The target was UPF0235 protein COU98_01365, from the candidate phyla of Bacteria.

Target sequence: MRIFVTAKPDAKQEKIERIDENHFIVWVKEPPIKGKANQAIIKALADFFNLPKSAIQIISGFTSKQKTVEIKCFKMENK

Starting nanobody, numbered sequentially along the chain: QVQLVESGGGLVQAGDSLRLSCAASGRTYSLVAVGWFRQALGKEREFVAVIHTLLGATYYTDSVKGRFTISRDNAKNTVYLQMNSLKPEDTAVYYCARLRPGRNHDYVNPEDYDYWGQGTQVTVSS

Folding the sequences together gives this model.
Amino acid sequence: MRIFVTAKPDAKQEKIERIDENHFIVWVKEPPIKGKANQAIIKALADFFNLPKSAIQIISGFTSKQKTVEIKCFKMENK
Amino acid sequence: QVQLVESGGGLVQAGDSLRLSCAASGRTYSLVAVGWFRQALGKEREFVAVIHTLLGATYYTDSVKGRFTISRDNAKNTVYLQMNSLKPEDTAVYYCARLRPGRNHDYVNPEDYDYWGQGTQVTVSS
Repeated sequence: MRIFVTAKPDAKQEKIERIDENHFIVWVKEPPIKGKANQAIIKALADFFNLPKSAIQIISGFTSKQKTVEIKCFKMENK
Repeated sequence: QVQLVESGGGLVQAGDSLRLSCAASGRTYSLVAVGWFRQALGKEREFVAVIHTLLGATYYTDSVKGRFTISRDNAKNTVYLQMNSLKPEDTAVYYCARLRPGRNHDYVNPEDYDYWGQGTQVTVSS
């Protein structure tokens, strides 16, 4: 499944806002340097969706504020 | 925040079907997962089924697998529980609930859910 992310790096606070069903604004404190912002975006999305980080992959827009993110198939299992 | 209202319960005979609805209002974008739980008289609330509202992934307790189907209609902000081949053992008050937002919550643990509906009674006669 694919979602669209508008990235806001260098933010004062970490925040996620869901604009619509598959479009999110993600603020992260990390700068857009050496993939730091991208890793923070992955972690923020994983926390928001209650998914492992391995389920979240940026597939385009690596250096852009406009990103396409793939959320991999996830099987819910009893812990 | 978010409000959840269950409907569709009733009195049916064994082998019948029912469709429960969980209508959501308020901050519905916060609904990452919605679970169905049930509580029979004199018993603890038990997990029935859960759906991840973005991914559509589902999980069921073993006793309802193949008989119950959880689904959602995004346009209506409603989660459904289609209950087929009902048995007297399915008699309970059915509740829907929102998985707590944020970190590493257990999809099957009722303590990891924070907004609960008032419940709808399902009674299956033999």

All structures, and the effect of each sequence change on the interface, were inferred by computation rather than measured.

The L54R/L55Y mutant was predicted to destabilize the complex greatly. In the baseline, initially the starting nanobody, CDR2 Leu54 lay against target Met1 and Phe49, and Leu55 against target Met1, Leu51 and Ile71. The mutant could not be placed reliably, but a charge and a bulky ring may have suited this hydrophobic patch poorly.

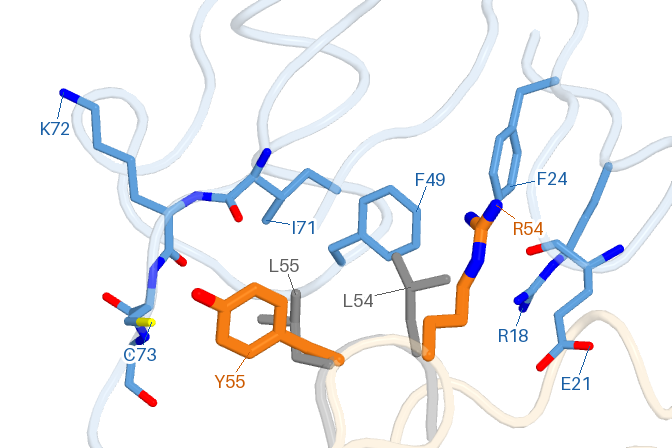
L54R/L55Y overlaid on the baseline pose near target Phe49, Ile71 and Phe74, with old side chains gray, new ones orange and target residues blue. Only one of the repeated predictions is pictured each time, with dashes for its possible hydrogen bonds; only those that persist from model to model count as bonds in the text.

Predicted binding was sharply reduced for L55G/L99A, which had no dependable pose. Glycine removed the side chain that had met target Met1, Leu51 and Ile71, while alanine shortened CDR3 Leu99, which had rested on target Asn50. Either loss of packing could have been responsible.

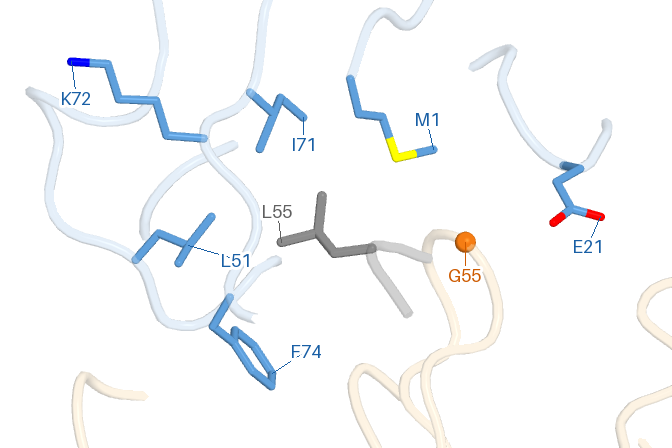
L55G with target Met1, Leu51, Ile71 and Phe74.

L55Q/G102I ranked far worse, and its position on the target was uncertain. Glutamine put a polar amide where binder Leu55 had made nonpolar contacts. Isoleucine added bulk and probably restricted the CDR3 backbone at Gly102, which had only grazed target Asp47 and Asn50.

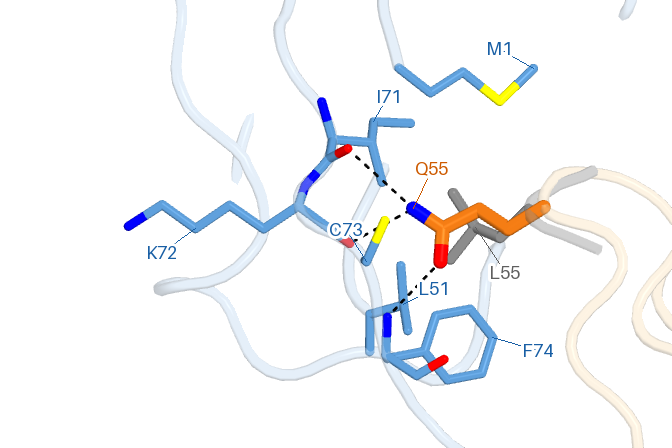
L55Q beside target Met1, Leu51 and Ile71.

The CDR3 edits R103L/D106E were expected to hurt binding. Binder Arg103 had made marginal contact with target Asp47 and Asn50, and Asp106 had lain against target Lys79. One edit removed a positive charge and the other lengthened an acidic side chain, but without a reliable pose the cause remained unclear.

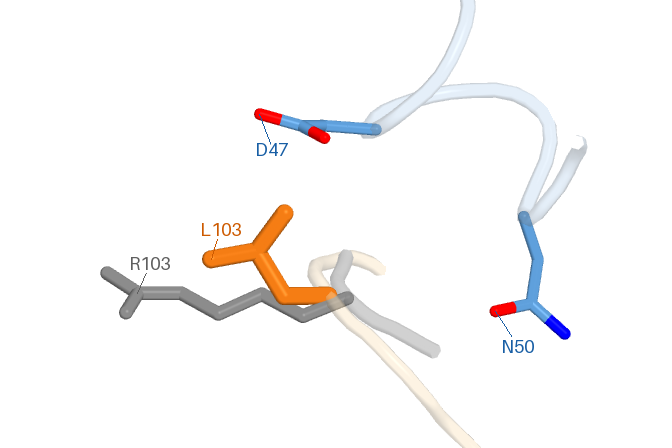
R103L near target Asp47 and Asn50.

Predicted affinity decreased steeply with G102N/Y107R, and no convincing pose emerged. CDR3 Tyr107 had hydrogen-bonded to the backbone of target Asn50 and packed against that residue, Phe74 and Met76. A flexible, charged arginine was probably a poor substitute for the ring, although losing flexibility at binder Gly102 may also have mattered.

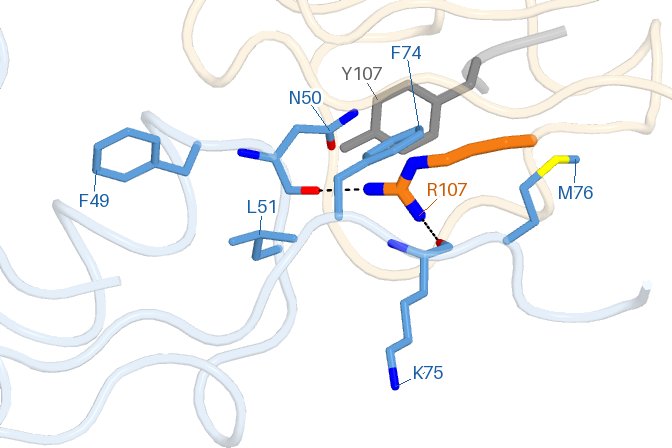
Y107R among target Asn50, Phe74 and Met76.

V32S/L55F ranked worse and could not be positioned with confidence. CDR1 Val32 had contacted Phe48 and Phe49 on a target helix, where a small polar serine would offer less hydrophobic surface. Phenylalanine kept binder position 55 nonpolar but may have been the wrong shape.

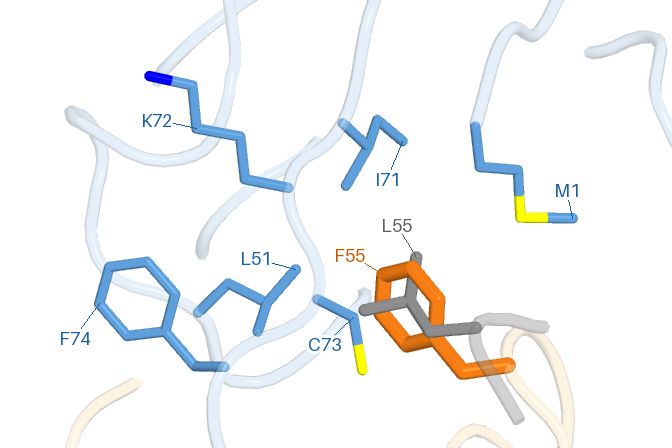
L55F with target Met1, Leu51, Ile71 and Phe74.

H52I/L54Y was predicted to destabilize the complex severely, leaving the pose unresolved. CDR2 His52 had touched target Phe49 and Met76 and hydrogen-bonded to the Phe49 backbone, which an isoleucine side chain cannot do. Tyrosine at binder position 54 might also have crowded target Met1 and Phe49.

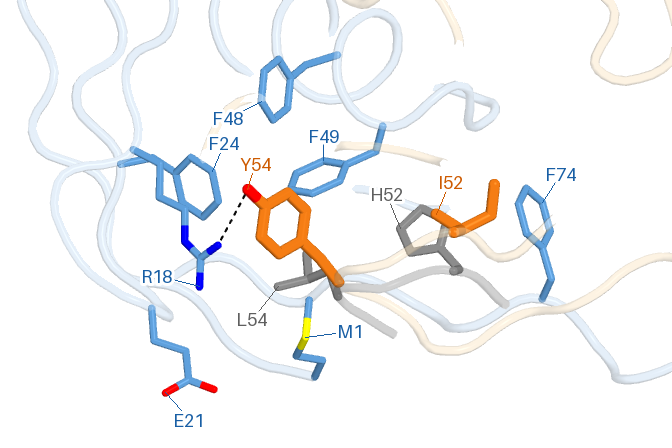
H52I/L54Y near target Met1, Phe48 and Phe49.

For G102R/D112Y, predicted binding was reduced. Binder Arg102, like the glycine, only brushed target Asp47 and Asn50 and formed no salt bridge, while position 112 had no lasting contact as either residue. Binder His105 traded its backbone hydrogen bond to target Asn50 for packing against Pro52, suggesting an unfavorable shift in CDR3.

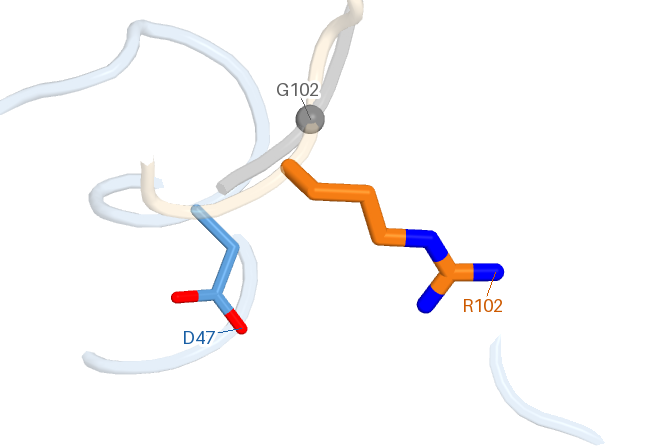
G102R beside target Asp47.

V32L/L54Y ranked far worse and yielded no trustworthy pose. Both edits enlarged binder side chains that had touched target Phe49, with Val32 also meeting Phe48 and Leu54 meeting Met1. The space around these target residues may have been too tight for the added volume.

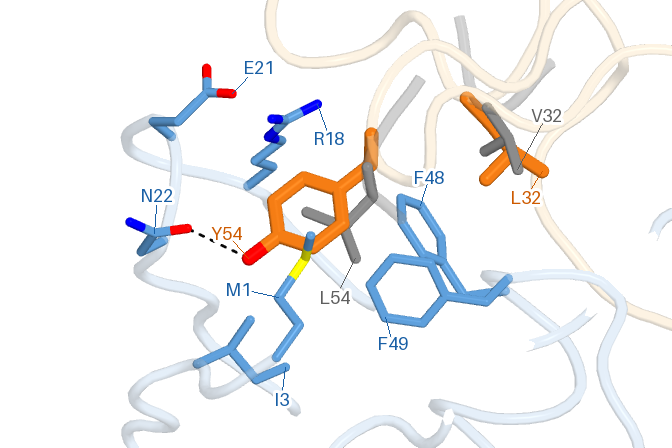
V32L/L54Y with target Met1, Phe48 and Phe49.

Y29L/P101Q was predicted to stabilize the complex and became the baseline. In CDR1, Leu29 retained the tyrosine's packing against Arg18 and Asp20 on a target strand and added a backbone hydrogen bond to Arg18, perhaps because the smaller residue allowed a closer approach. Position 101 had no persistent contact before or after, although removing proline could have relaxed CDR3, so neither edit could be credited alone.

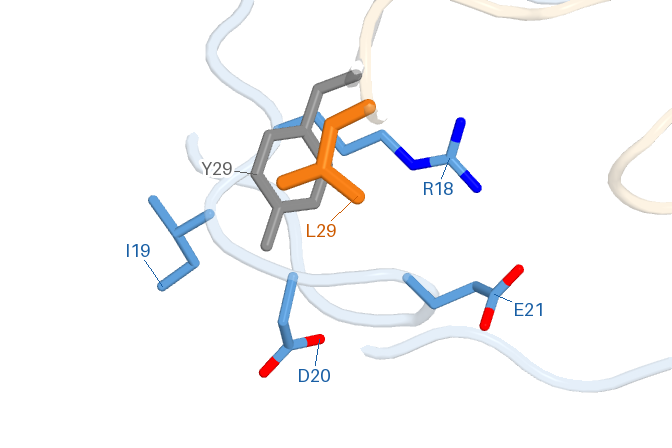
Y29L alongside target Arg18, Ile19, Asp20 and Glu21.

Against this baseline, predicted affinity decreased for N104K/D112N. CDR3 Asn104 had formed a backbone hydrogen bond to target Asn50, whereas the lysine merely skimmed Asn50 and Pro52, and Asn112 made no stable contact. Binder Ala57 gained packing against target Met76, but Arg103 lost its packing against target Asp47, as did Tyr107 against Asn50, consistent with a looser CDR3.

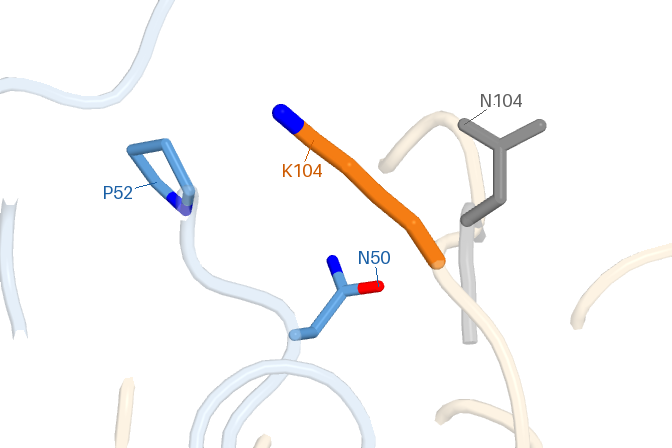
N104K near target Asn50 and Pro52.

I51F/Y107H was expected to hurt binding considerably, and its pose was indeterminate. Histidine offered a smaller, more polar ring than binder Tyr107 for the surface formed by target Asn50, Phe74 and Met76. Binder Ile51 had scarcely reached target Met76, so phenylalanine there might instead have disturbed the shape of CDR2.

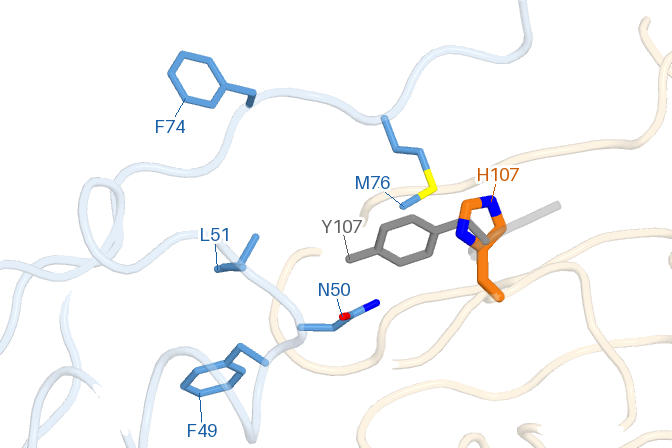
Y107H among target Asn50, Phe74 and Met76.

The A33V/N104K mutant ranked worse. CDR1 Val33 reached target Asn50 and Met76, which the alanine had not, and binder Ser30, Ala57 and Arg100 also gained contacts. However, Lys104 gave up the hydrogen bond to target Asn50 without a steady replacement, and binder Leu29 lost its hold on target Arg18 and Asp20. These losses apparently outweighed the gains.

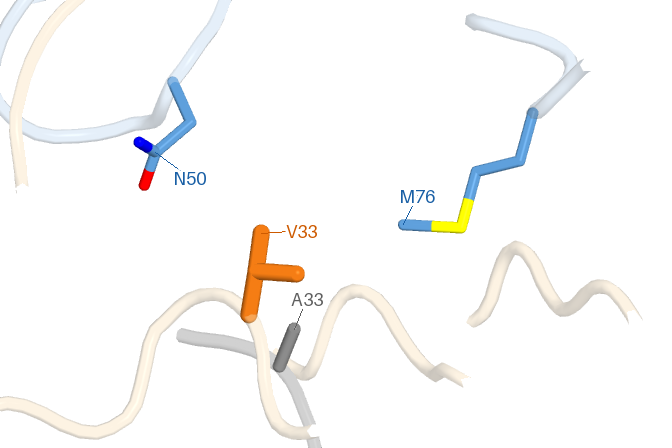
A33V with target Asn50 and Met76.

Predicted binding was reduced with R103I/N104K. Binder Arg103 had packed against target Asp47 while lying near the like-charged Lys43, and isoleucine only grazed Asp47 and Asn50. Lys104 exchanged the backbone hydrogen bond to target Asn50 for packing against Asn50 and Leu51 and a bond to the Leu51 backbone. Binder Val50 also lost contact with target Met76, but this mixture of changes gave no clear cause.

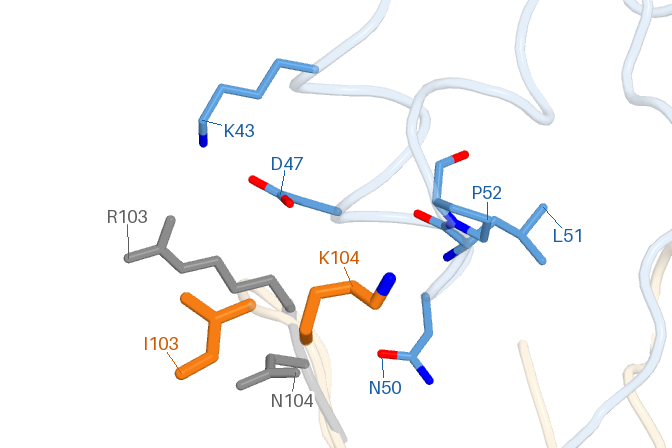
R103I/N104K near target Lys43, Asp47, Asn50 and Leu51.

With T53L/N104K, predicted binding was improved, and both edits entered the baseline. Lys104 lay against target Asn50 in place of the former hydrogen bond, while CDR2 position 53 had no regular target contact as threonine or leucine. Binder His52 and Arg103 stopped packing against target Phe49 and Asp47, respectively, so the contacts did not explain the gain. Since N104K had ranked worse with other partners, Leu53 may have helped indirectly, though it was not tested alone.

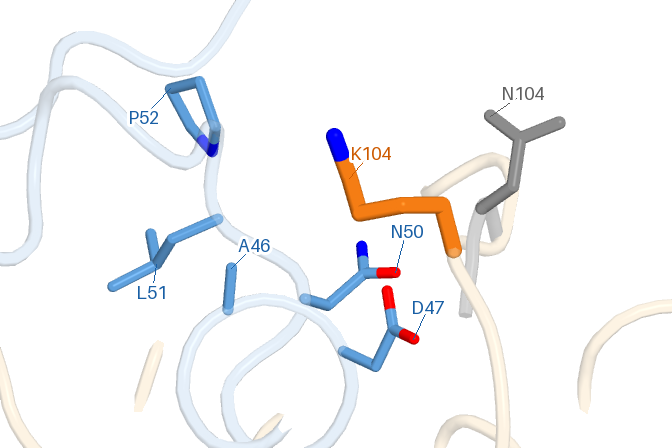
N104K with target Asp47, Asn50, Leu51 and Pro52.

H52V/K104S was predicted to destabilize the complex greatly and gave no reliable pose. In the baseline, binder His52 hydrogen-bonded to the backbone of target Phe49 and touched Leu51 and Met76. Valine, like isoleucine earlier, could not supply that bond, and serine shortened the side chain that had rested on target Asn50.

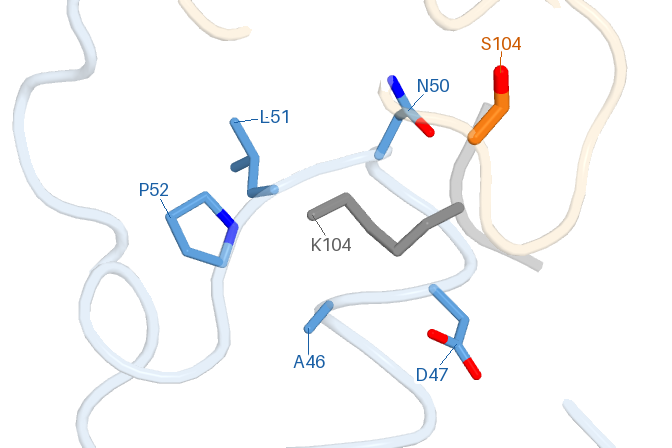
K104S overlaid on the baseline pose near target Asp47, Asn50 and Leu51.

Predicted affinity increased with R103I/D112N, which was carried forward. Binder Arg103 had only brushed target Asp47 and Asn50, whereas Ile103 made a backbone hydrogen bond to Asn50, as did Arg100, and position 112 still lacked steady contact. Binder Gly102 gained a backbone-to-backbone hydrogen bond with target Asp47, and Lys104 a salt bridge to it. In exchange, binder His105 and Tyr107 lost their hydrogen bonds to Asn50, and His52 its packing against target Met76. CDR3 seemed to have resettled, and because each edit had ranked worse when paired with N104K before Leu53 was present, the benefit probably depended on context.

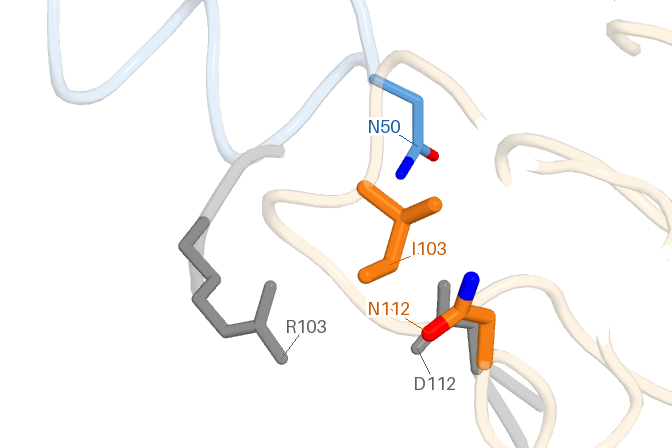
R103I/D112N near target Asn50, with the previous binder overlaid on the new pose.

The best design, Y29L/T53L/P101Q/R103I/N104K/D112N, ranked far better than the starting nanobody and had a confidently predicted interface.

Final sequence: QVQLVESGGGLVQAGDSLRLSCAASGRTLSLVAVGWFRQALGKEREFVAVIHLLLGATYYTDSVKGRFTISRDNAKNTVYLQMNSLKPEDTAVYYCARLRQGIKHDYVNPENYDYWGQGTQVTVSS

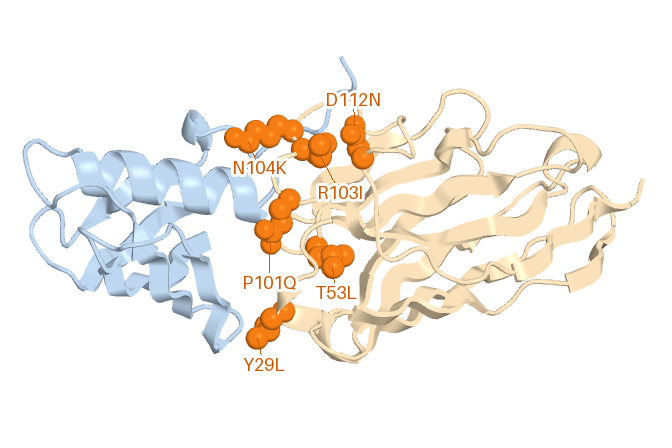
The whole final complex, with the target pale blue, the binder pale orange and side chains that differ from the start as orange spheres.

Overall, the predictions favored compact aliphatic side chains on the target's hydrophobic surface: binder Val32 against Phe48 and Phe49, and Leu54 and Leu55 over Met1, Phe49, Leu51 and Ile71. They also favored a hydrogen-bonding His52 at the target's Phe49 backbone and an aromatic Tyr107 against its Met76, which binder Val50, Ala57 and Tyr59 also covered. At the margins, binder Leu29 met target Arg18, Asp20 and Glu21, while Tyr59 and CDR3 residues 106 to 108 engaged target Asn78.

Around target Asp47 and Asn50, the preferred arrangement used backbone hydrogen bonds from binder Arg100, Gly102 and Ile103, with a positive Lys104 paired to Asp47, although that lysine was favored only in designs containing Leu53. The predictions argued against changing the size or polarity of binder positions 32, 54 and 55, and against replacing His52, Gly102 or Tyr107. Because every mutant carried two edits, these preferences rested on recurring patterns rather than isolated effects.